Scientist: The target is a macro domain-containing protein: MAIVFEGKANVFTVDAQTVTCTVNLVGVMGAGVAKEYKRRYPEAFERYKVACDSGFQIGQLLLQRLNDGRLGLCFPTKKHWRNGSEIEWIEQGLQKLLLTYKDKGITSLAITPLGCSNGGLDYQSQVRPMMFKYLNQMDIPVYICL

The starting design is a 69-residue minibinder: VPVRLRYRPGPDGRPEPYFTREQAREYARAWQEAKRNDPALARALERQLAQFGGIVIVIEEEAERLARQ

The two are predicted to dock like this:
Amino acid sequence: MAIVFEGKANVFTVDAQTVTCTVNLVGVMGAGVAKEYKRRYPEAFERYKVACDSGFQIGQLLLQRLNDGRLGLCFPTKKHWRNGSEIEWIEQGLQKLLLTYKDKGITSLAITPLGCSNGGLDYQSQVRPMMFKYLNQMDIPVYICL
Amino acid sequence: VPVRLRYRPGPDGRPEPYFTREQAREYARAWQEAKRNDPALARALERQLAQFGGIVIVIEEEAERLARQ
Repeated sequence: MAIVFEGKANVFTVDAQTVTCTVNLVGVMGAGVAKEYKRRYPEAFERYKVACDSGFQIGQLLLQRLNDGRLGLCFPTKKHWRNGSEIEWIEQGLQKLLLTYKDKGITSLAITPLGCSNGGLDYQSQVRPMMFKYLNQMDIPVYICL
Repeated sequence: VPVRLRYRPGPDGRPEPYFTREQAREYARAWQEAKRNDPALARALERQLAQFGGIVIVIEEEAERLARQ
């Protein structure tokens, strides 16, 4: 069973070992959390860009060692930054996270509403129930940063 | 009692617990340590939050700032 915190917080400054960055699959970090991730972690951005060039897809996750000692988790929520998100893509990523987080060494997680800003999904009615369905099953502290 | 809960009205008007960032950190650390060293306490911490229907606790930078004074 998990303990899930939810509130208005900065995903980069909560005390979590892993910070999540929602991304597209074309290798662009131009807005929101992704822009700040690139600013803080330019080497991690370059690895994400290489992954996009090498077939990174919805339902896969990219986990990176960051230069501040934390892990960065790139979570694809869009195929292209210009297009919207689908709730099924969010579920695929969450299923992968739940299946793999222990083996990947994730010990606590900061995450934002998946696919809600530029992706166009509704947090309260669509994404929040989906996120809690999977995040409640993780045996680690989880911080949903609104 | 390992952490004293504070409450605010939730989305449906029912009270929900909230934590500052520091209190959430302390709660999470206590839970993780208890899982290793005191399983009964770990279960109690889980149960303490589970009564709020999916264990939702708000972290606010503003509340954290005010609490530190």

Where do they meet?

Colleague: The binder sets two helices and a strand against the target's N-terminal strand, around Ile3 and Phe5, and the neighbouring surface near Asp15 and Pro141. Every structure and change in binding here is predicted, not measured.

Scientist: Binder Ala28 rests on target Phe5 and Pro141, and binder Leu49 on target Ile3. What happens to binding with Ala28 to Trp and Leu49 to Trp?

Colleague: Predicted binding gets much weaker, and no reliable bound arrangement emerges. The two large rings probably crowd the interface, though their effects can't be separated here.

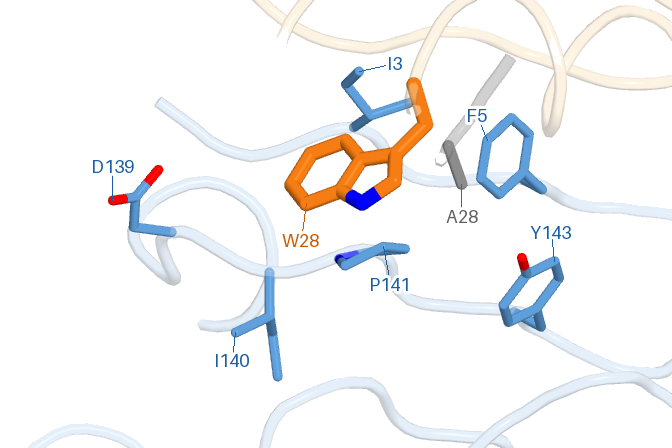
Ala28 to Trp, with the old side chain gray, the new one orange, and target residues including Phe5 and Pro141 blue. Only one of the repeated predictions is pictured each time, with dashes for its possible hydrogen bonds; the text follows the consensus of the predictions, so the two can differ.

Scientist: Binder Ala30 has no stable contact, while Ile55 touches target Ile3. What do Ala30 to Leu and Ile55 to Phe do to the interaction?

Colleague: Nothing notable; the modelled interaction holds. Phe55 lies against target Arg128 and Phe132 instead, while binder Gln32 loses its hydrogen bond to target Thr107. Gains and losses may cancel, and the start remains the current lead.

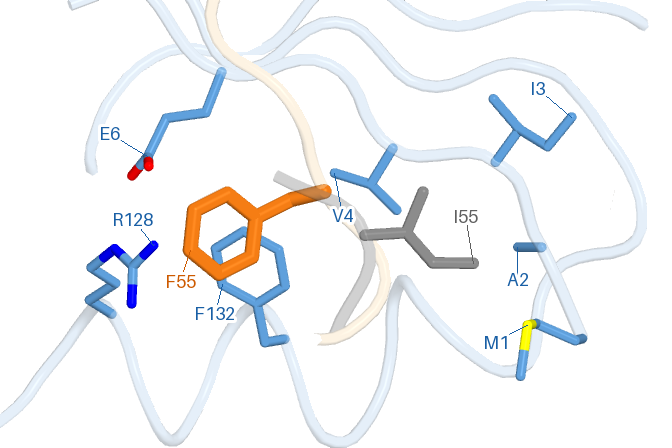
Ile55 to Phe, with target Ile3, Arg128 and Phe132.

Scientist: Binder Phe19 leans on target Phe5, and Arg25, in the binder's first helix, on target Asp15. Do Phe19 to Met and Arg25 to His improve or worsen binding?

Colleague: They greatly improve predicted binding, making this variant the current lead. Met19 keeps the Phe5 contact. His25 fits against target Val14, Asp15 and Tyr143 and hydrogen-bonds to the Asp15 backbone. A compact polar ring plausibly suits that partly polar patch, but either substitution could contribute.

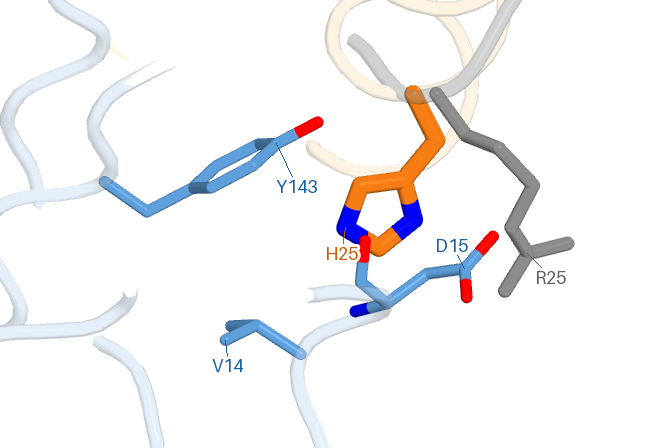
Arg25 to His, with target Val14, Asp15 and Tyr143.

Scientist: Binder Arg29 now forms a salt bridge with target Asp15, and binder Trp31 covers target Ala2, Ile3, Ile140 and Pro141. How do Arg29 to His and Trp31 to Leu affect recognition?

Colleague: Predicted recognition suffers badly, with no dependable placement of the binder. Histidine is short and mostly neutral, and leucine lacks tryptophan's breadth, so both a charge pair and a hydrophobic anchor are probably lost.

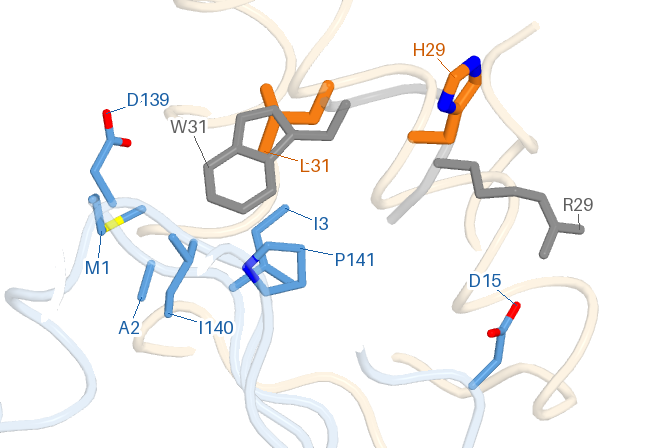
Trp31 to Leu and Arg29 to His, with target Ile3, Asp15 and Pro141.

Scientist: Binder Ala24 and Tyr27 both meet target Phe5, and Tyr27 also reaches target Ile3. Does binding survive Ala24 to Tyr and Tyr27 to Trp intact?

Colleague: No, it is predicted to weaken sharply, and how the chains would meet becomes uncertain. There is likely too little room around Phe5 for both enlargements.

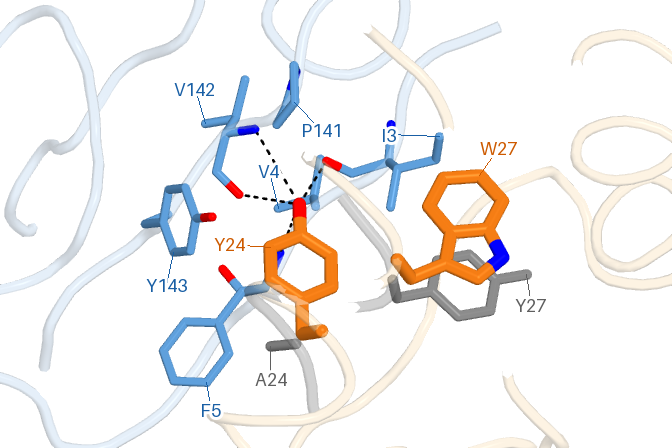
Ala24 to Tyr and Tyr27 to Trp, with target Ile3, Phe5 and Tyr143.

Scientist: Glu46, in the binder's second helix, sits near the similarly charged target Asp139, and binder Ile57 grazes target Glu6. What happens with Glu46 to Ala and Ile57 to Val?

Colleague: Computed binding gets weaker. Ala46 only brushes target Met1 and Ile3, and Val57 still grazes Glu6. Removing a repulsion should help, so the contacts don't readily explain this.

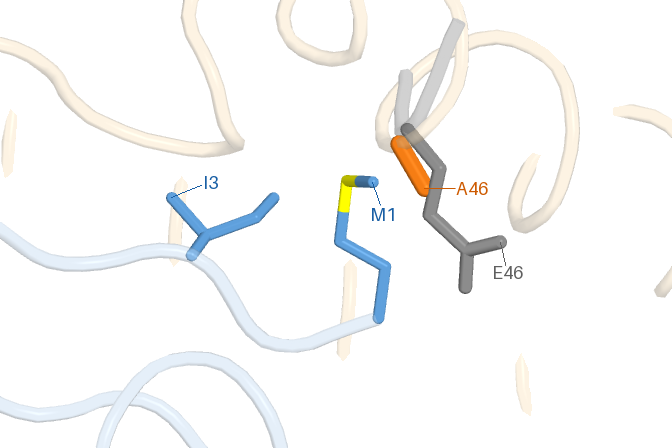
Glu46 to Ala, with target Met1 and Ile3.

Scientist: The backbone of Gly53, in a binder loop, hydrogen-bonds to target Asn136. Say what Gly53 to Leu does alongside Arg29 to Glu, at the salt bridge.

Colleague: The pair loosens the predicted interaction severely. Neither new residue keeps a stable contact, and binder Val56 loses its backbone bond to target Val4. Target Asp15 may repel the glutamate, and leucine may resist a turn that glycine allows.

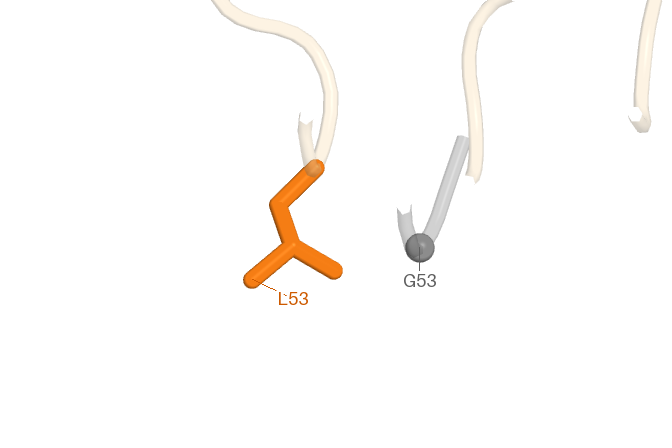
Gly53 to Leu, with no target residue near enough to show.

Scientist: Take Trp31 to Phe, at the binder's broad hydrophobic contact, with Glu46 to Met, near target Asp139. Is binding better or worse?

Colleague: Much worse, by prediction. Met46 settles against target Met1 and Ile3, but Phe31 retains only Ile3. The smaller ring apparently cannot bridge across to target Ile140 and Pro141, although this variant doesn't isolate that effect.

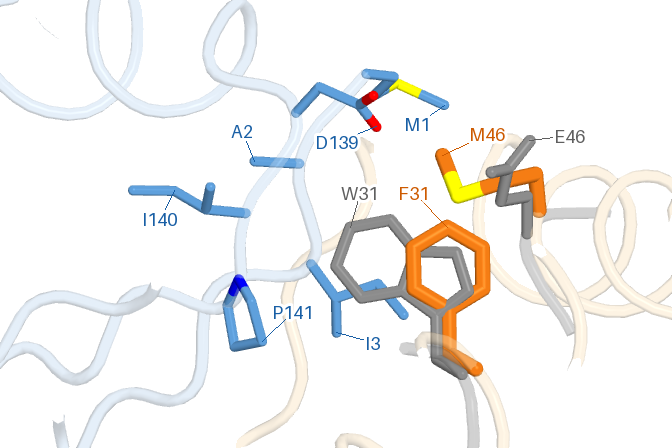
Trp31 to Phe and Glu46 to Met, with target Met1, Ile3, Ile140 and Pro141.

Scientist: Binder Leu45 just reaches target Ile3, and binder Ile59, in a loop, now has no lasting contact. What is the effect of Leu45 to Ile and Ile59 to Asp on recognition?

Colleague: Predicted recognition improves, and both join the current lead. Neither gains contacts itself, but the strand pairing shifts: binder Ile55 takes over backbone bonding to target Val4 from binder Gly54 and Val56, and trades target Phe132 for Phe5. Binder Glu46 also meets target Met1. The benefit may therefore be indirect.

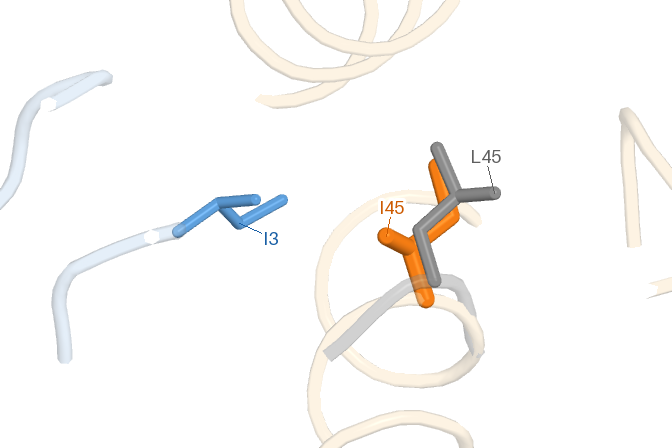
Leu45 to Ile, with target Ile3.

Scientist: Binder Ile55 and Ile57 now both touch target Phe5 and pair with that strand's backbone. Does binding survive Ile55 to Tyr and Ile57 to Lys?

Colleague: Yes, it is predicted to stay about the same, so the current lead stands. Tyr55 hydrogen-bonds to target Glu6 and touches target Phe132, while Lys57 only skims Glu6. Renewed backbone bonds from binder Gly54 and Val56 to target Val4 may offset the lost Phe5 packing.

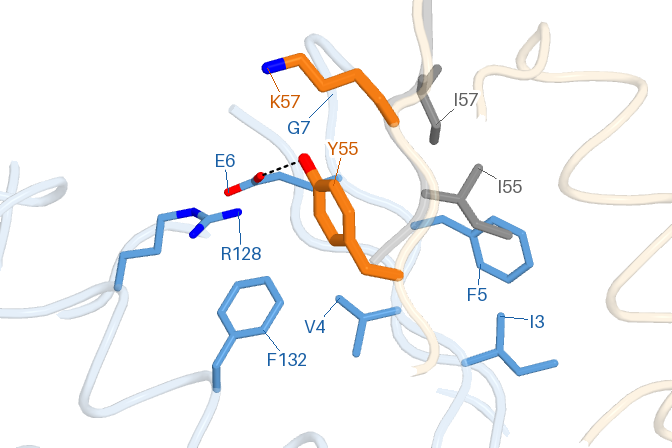
Ile55 to Tyr and Ile57 to Lys, with target Phe5, Glu6 and Phe132.

Scientist: Binder Gly53 and Gly54 lightly touch target Phe132, and Gly54 also target Val4. What if we go with Gly53 to Ile and Gly54 to Ile?

Colleague: Binding is expected to weaken. Both isoleucines contact Phe132, and Ile54 also rests on target Val4 and Glu6, but binder Met19 leaves target Phe5. Branched side chains may strain this loop more than their packing repays.

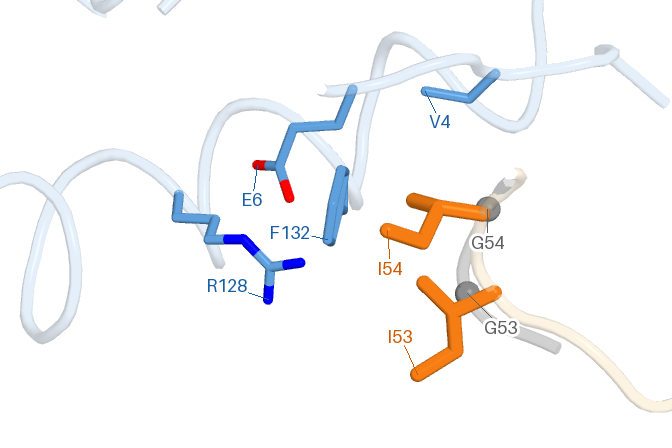
Gly53 to Ile and Gly54 to Ile, with target Val4, Glu6 and Phe132.

Scientist: Binder Ala24 sits on target Phe5, and binder Lys35 hydrogen-bonds to the backbone of target Asp139. What do Ala24 to Gly and Lys35 to Gln do to the interaction?

Colleague: They loosen it in the prediction. Gln35 keeps the hydrogen bond, but Gly24 scarcely reaches Phe5, and binder Met19 loses that ring too. Removing alanine's methyl group may cost both packing and helix stability; lysine's charge could also matter.

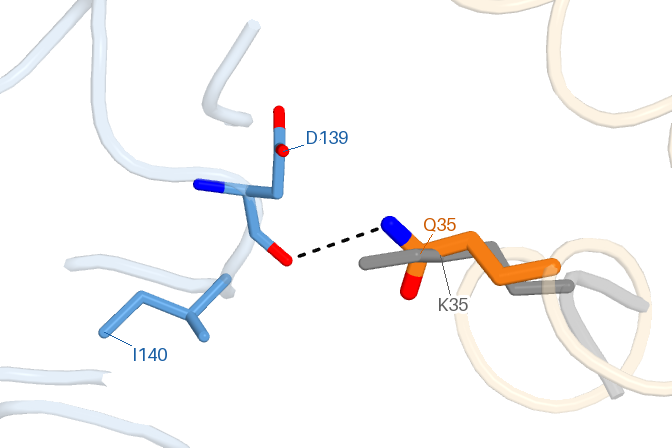
Lys35 to Gln, with target Asp139 and Ile140.

Scientist: In the binder's first helix, Arg21 contacts target Val14, and Tyr27 contacts target Ile3 and Phe5. Do Arg21 to Leu and Tyr27 to Leu improve or worsen binding?

Colleague: They improve computed binding, and both enter the current lead. Leu21 nestles against target Val14 and Tyr143, while Leu27 keeps just Phe5. Leucine may suit the nonpolar Val14 patch better than arginine does, though the gain belongs to the pair.

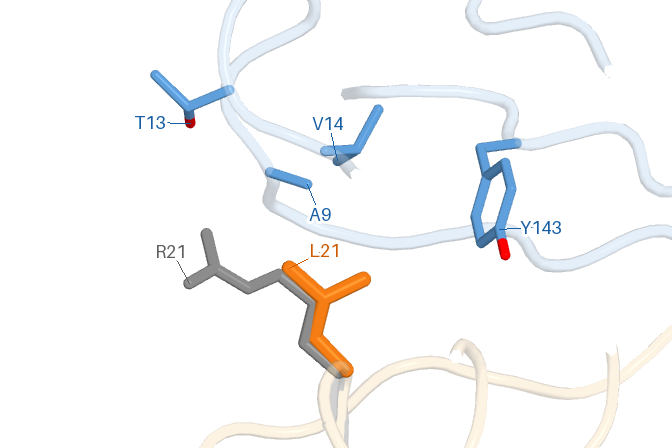
Arg21 to Leu, with target Val14 and Tyr143.

Scientist: Binder Gln32 touches target Pro141 and hydrogen-bonds to the backbone of target Thr107. Binder Ile55 pairs with target Val4 and Glu6. How does recognition respond to Gln32 to Phe and Ile55 to Pro?

Colleague: Modelled recognition suffers greatly. Both new residues find packing but lose those hydrogen bonds. Binder Val56 takes over the strand pairing, and binder Ile57 loses its hold. Proline's missing backbone NH and phenylalanine's nonpolar side chain are both plausible causes.

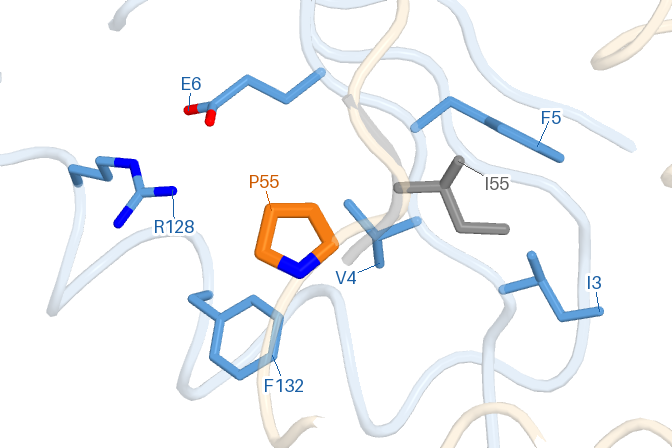
Ile55 to Pro, with target Val4, Glu6 and Phe132.

Scientist: Binder Arg29 still pairs with target Asp15, and binder Leu49 touches target Ile3. Does binding come through Arg29 to Lys and Leu49 to Trp intact?

Colleague: No, predicted binding weakens. Trp49 reaches target Ile3 and Phe5 and hydrogen-bonds to the target's Val4 backbone, but binder Ile55 loses Phe5, and Lys29 has no stable partner. Positive charge alone seems insufficient for the salt bridge, and tryptophan may compete with Ile55 for space.

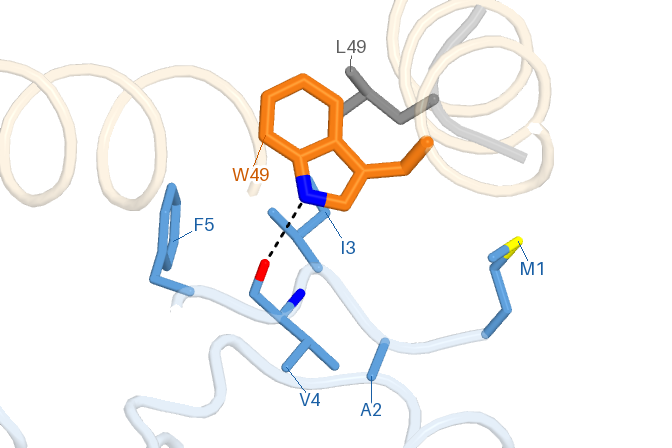
Leu49 to Trp, with target Ile3, Val4 and Phe5.

Scientist: With binder Leu21 on target Val14 and Tyr143, and binder Leu49 on target Ile3, what happens with Leu21 to Ile and Leu49 to Asp?

Colleague: Predicted binding gets weaker, although both keep their partners. The contacts don't explain it, but a charge against hydrophobic Ile3 is probably costly.

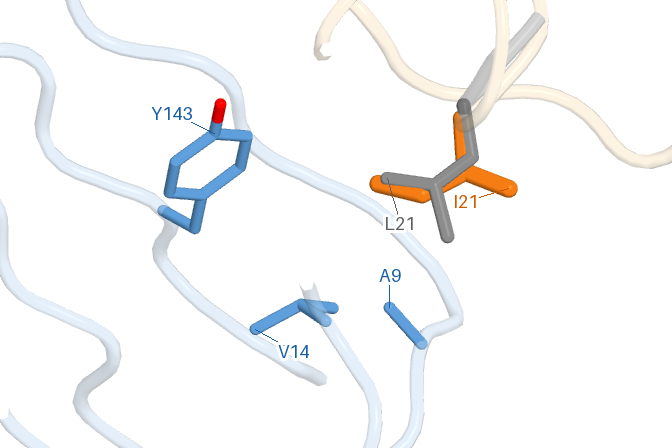
Leu21 to Ile, with target Ala9, Val14 and Tyr143.

Scientist: Which design comes out best overall?

Colleague: The one carrying Phe19 to Met, Arg21 to Leu, Arg25 to His, Tyr27 to Leu, Leu45 to Ile and Ile59 to Asp. Its interface is confidently modelled, and it is predicted to bind far better than the start: VPVRLRYRPGPDGRPEPYMTLEQAHELARAWQEAKRNDPALARAIERQLAQFGGIVIVDEEEAERLARQ

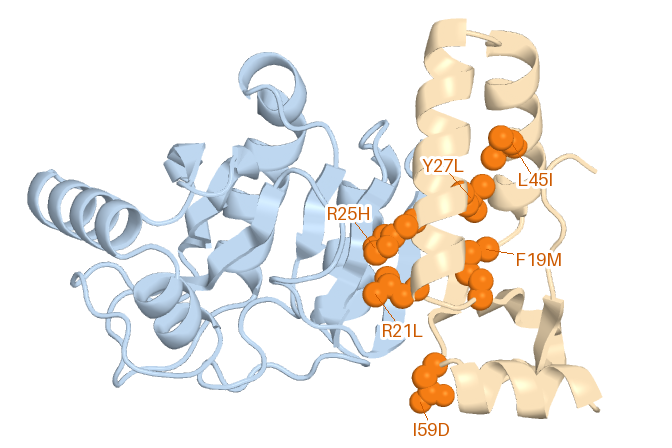
The final complex, with the target pale blue, the binder pale orange and side chains that differ from the start as orange spheres.

Scientist: So what does this target want from a binder?

Colleague: The predictions favor hydrophobic cover for target Phe5, supplied by binder Met19, Leu27 and a small Ala24. They favor a broad Trp31 spanning target Ile3 and Pro141, supported by binder Leu49 and Ala28, and they put binder Leu21 and His25 against target Val14 and Tyr143.

Around that core, the preferred binder uses Arg29 for target Asp15, and Gln32 and Lys35 as donors to the target backbone. Its Ile55 and Ile57 pair with the target's N-terminal strand, though those positions tolerate some variety.

Since the substitutions come in pairs, the warnings are tentative. The predictions disfavor bulk at binder positions 24 and 28, glycine at 24, a smaller residue at 31, replacing Arg29, Glu46 or the loop glycines, aspartate or tryptophan at 49, and proline in the pairing strand.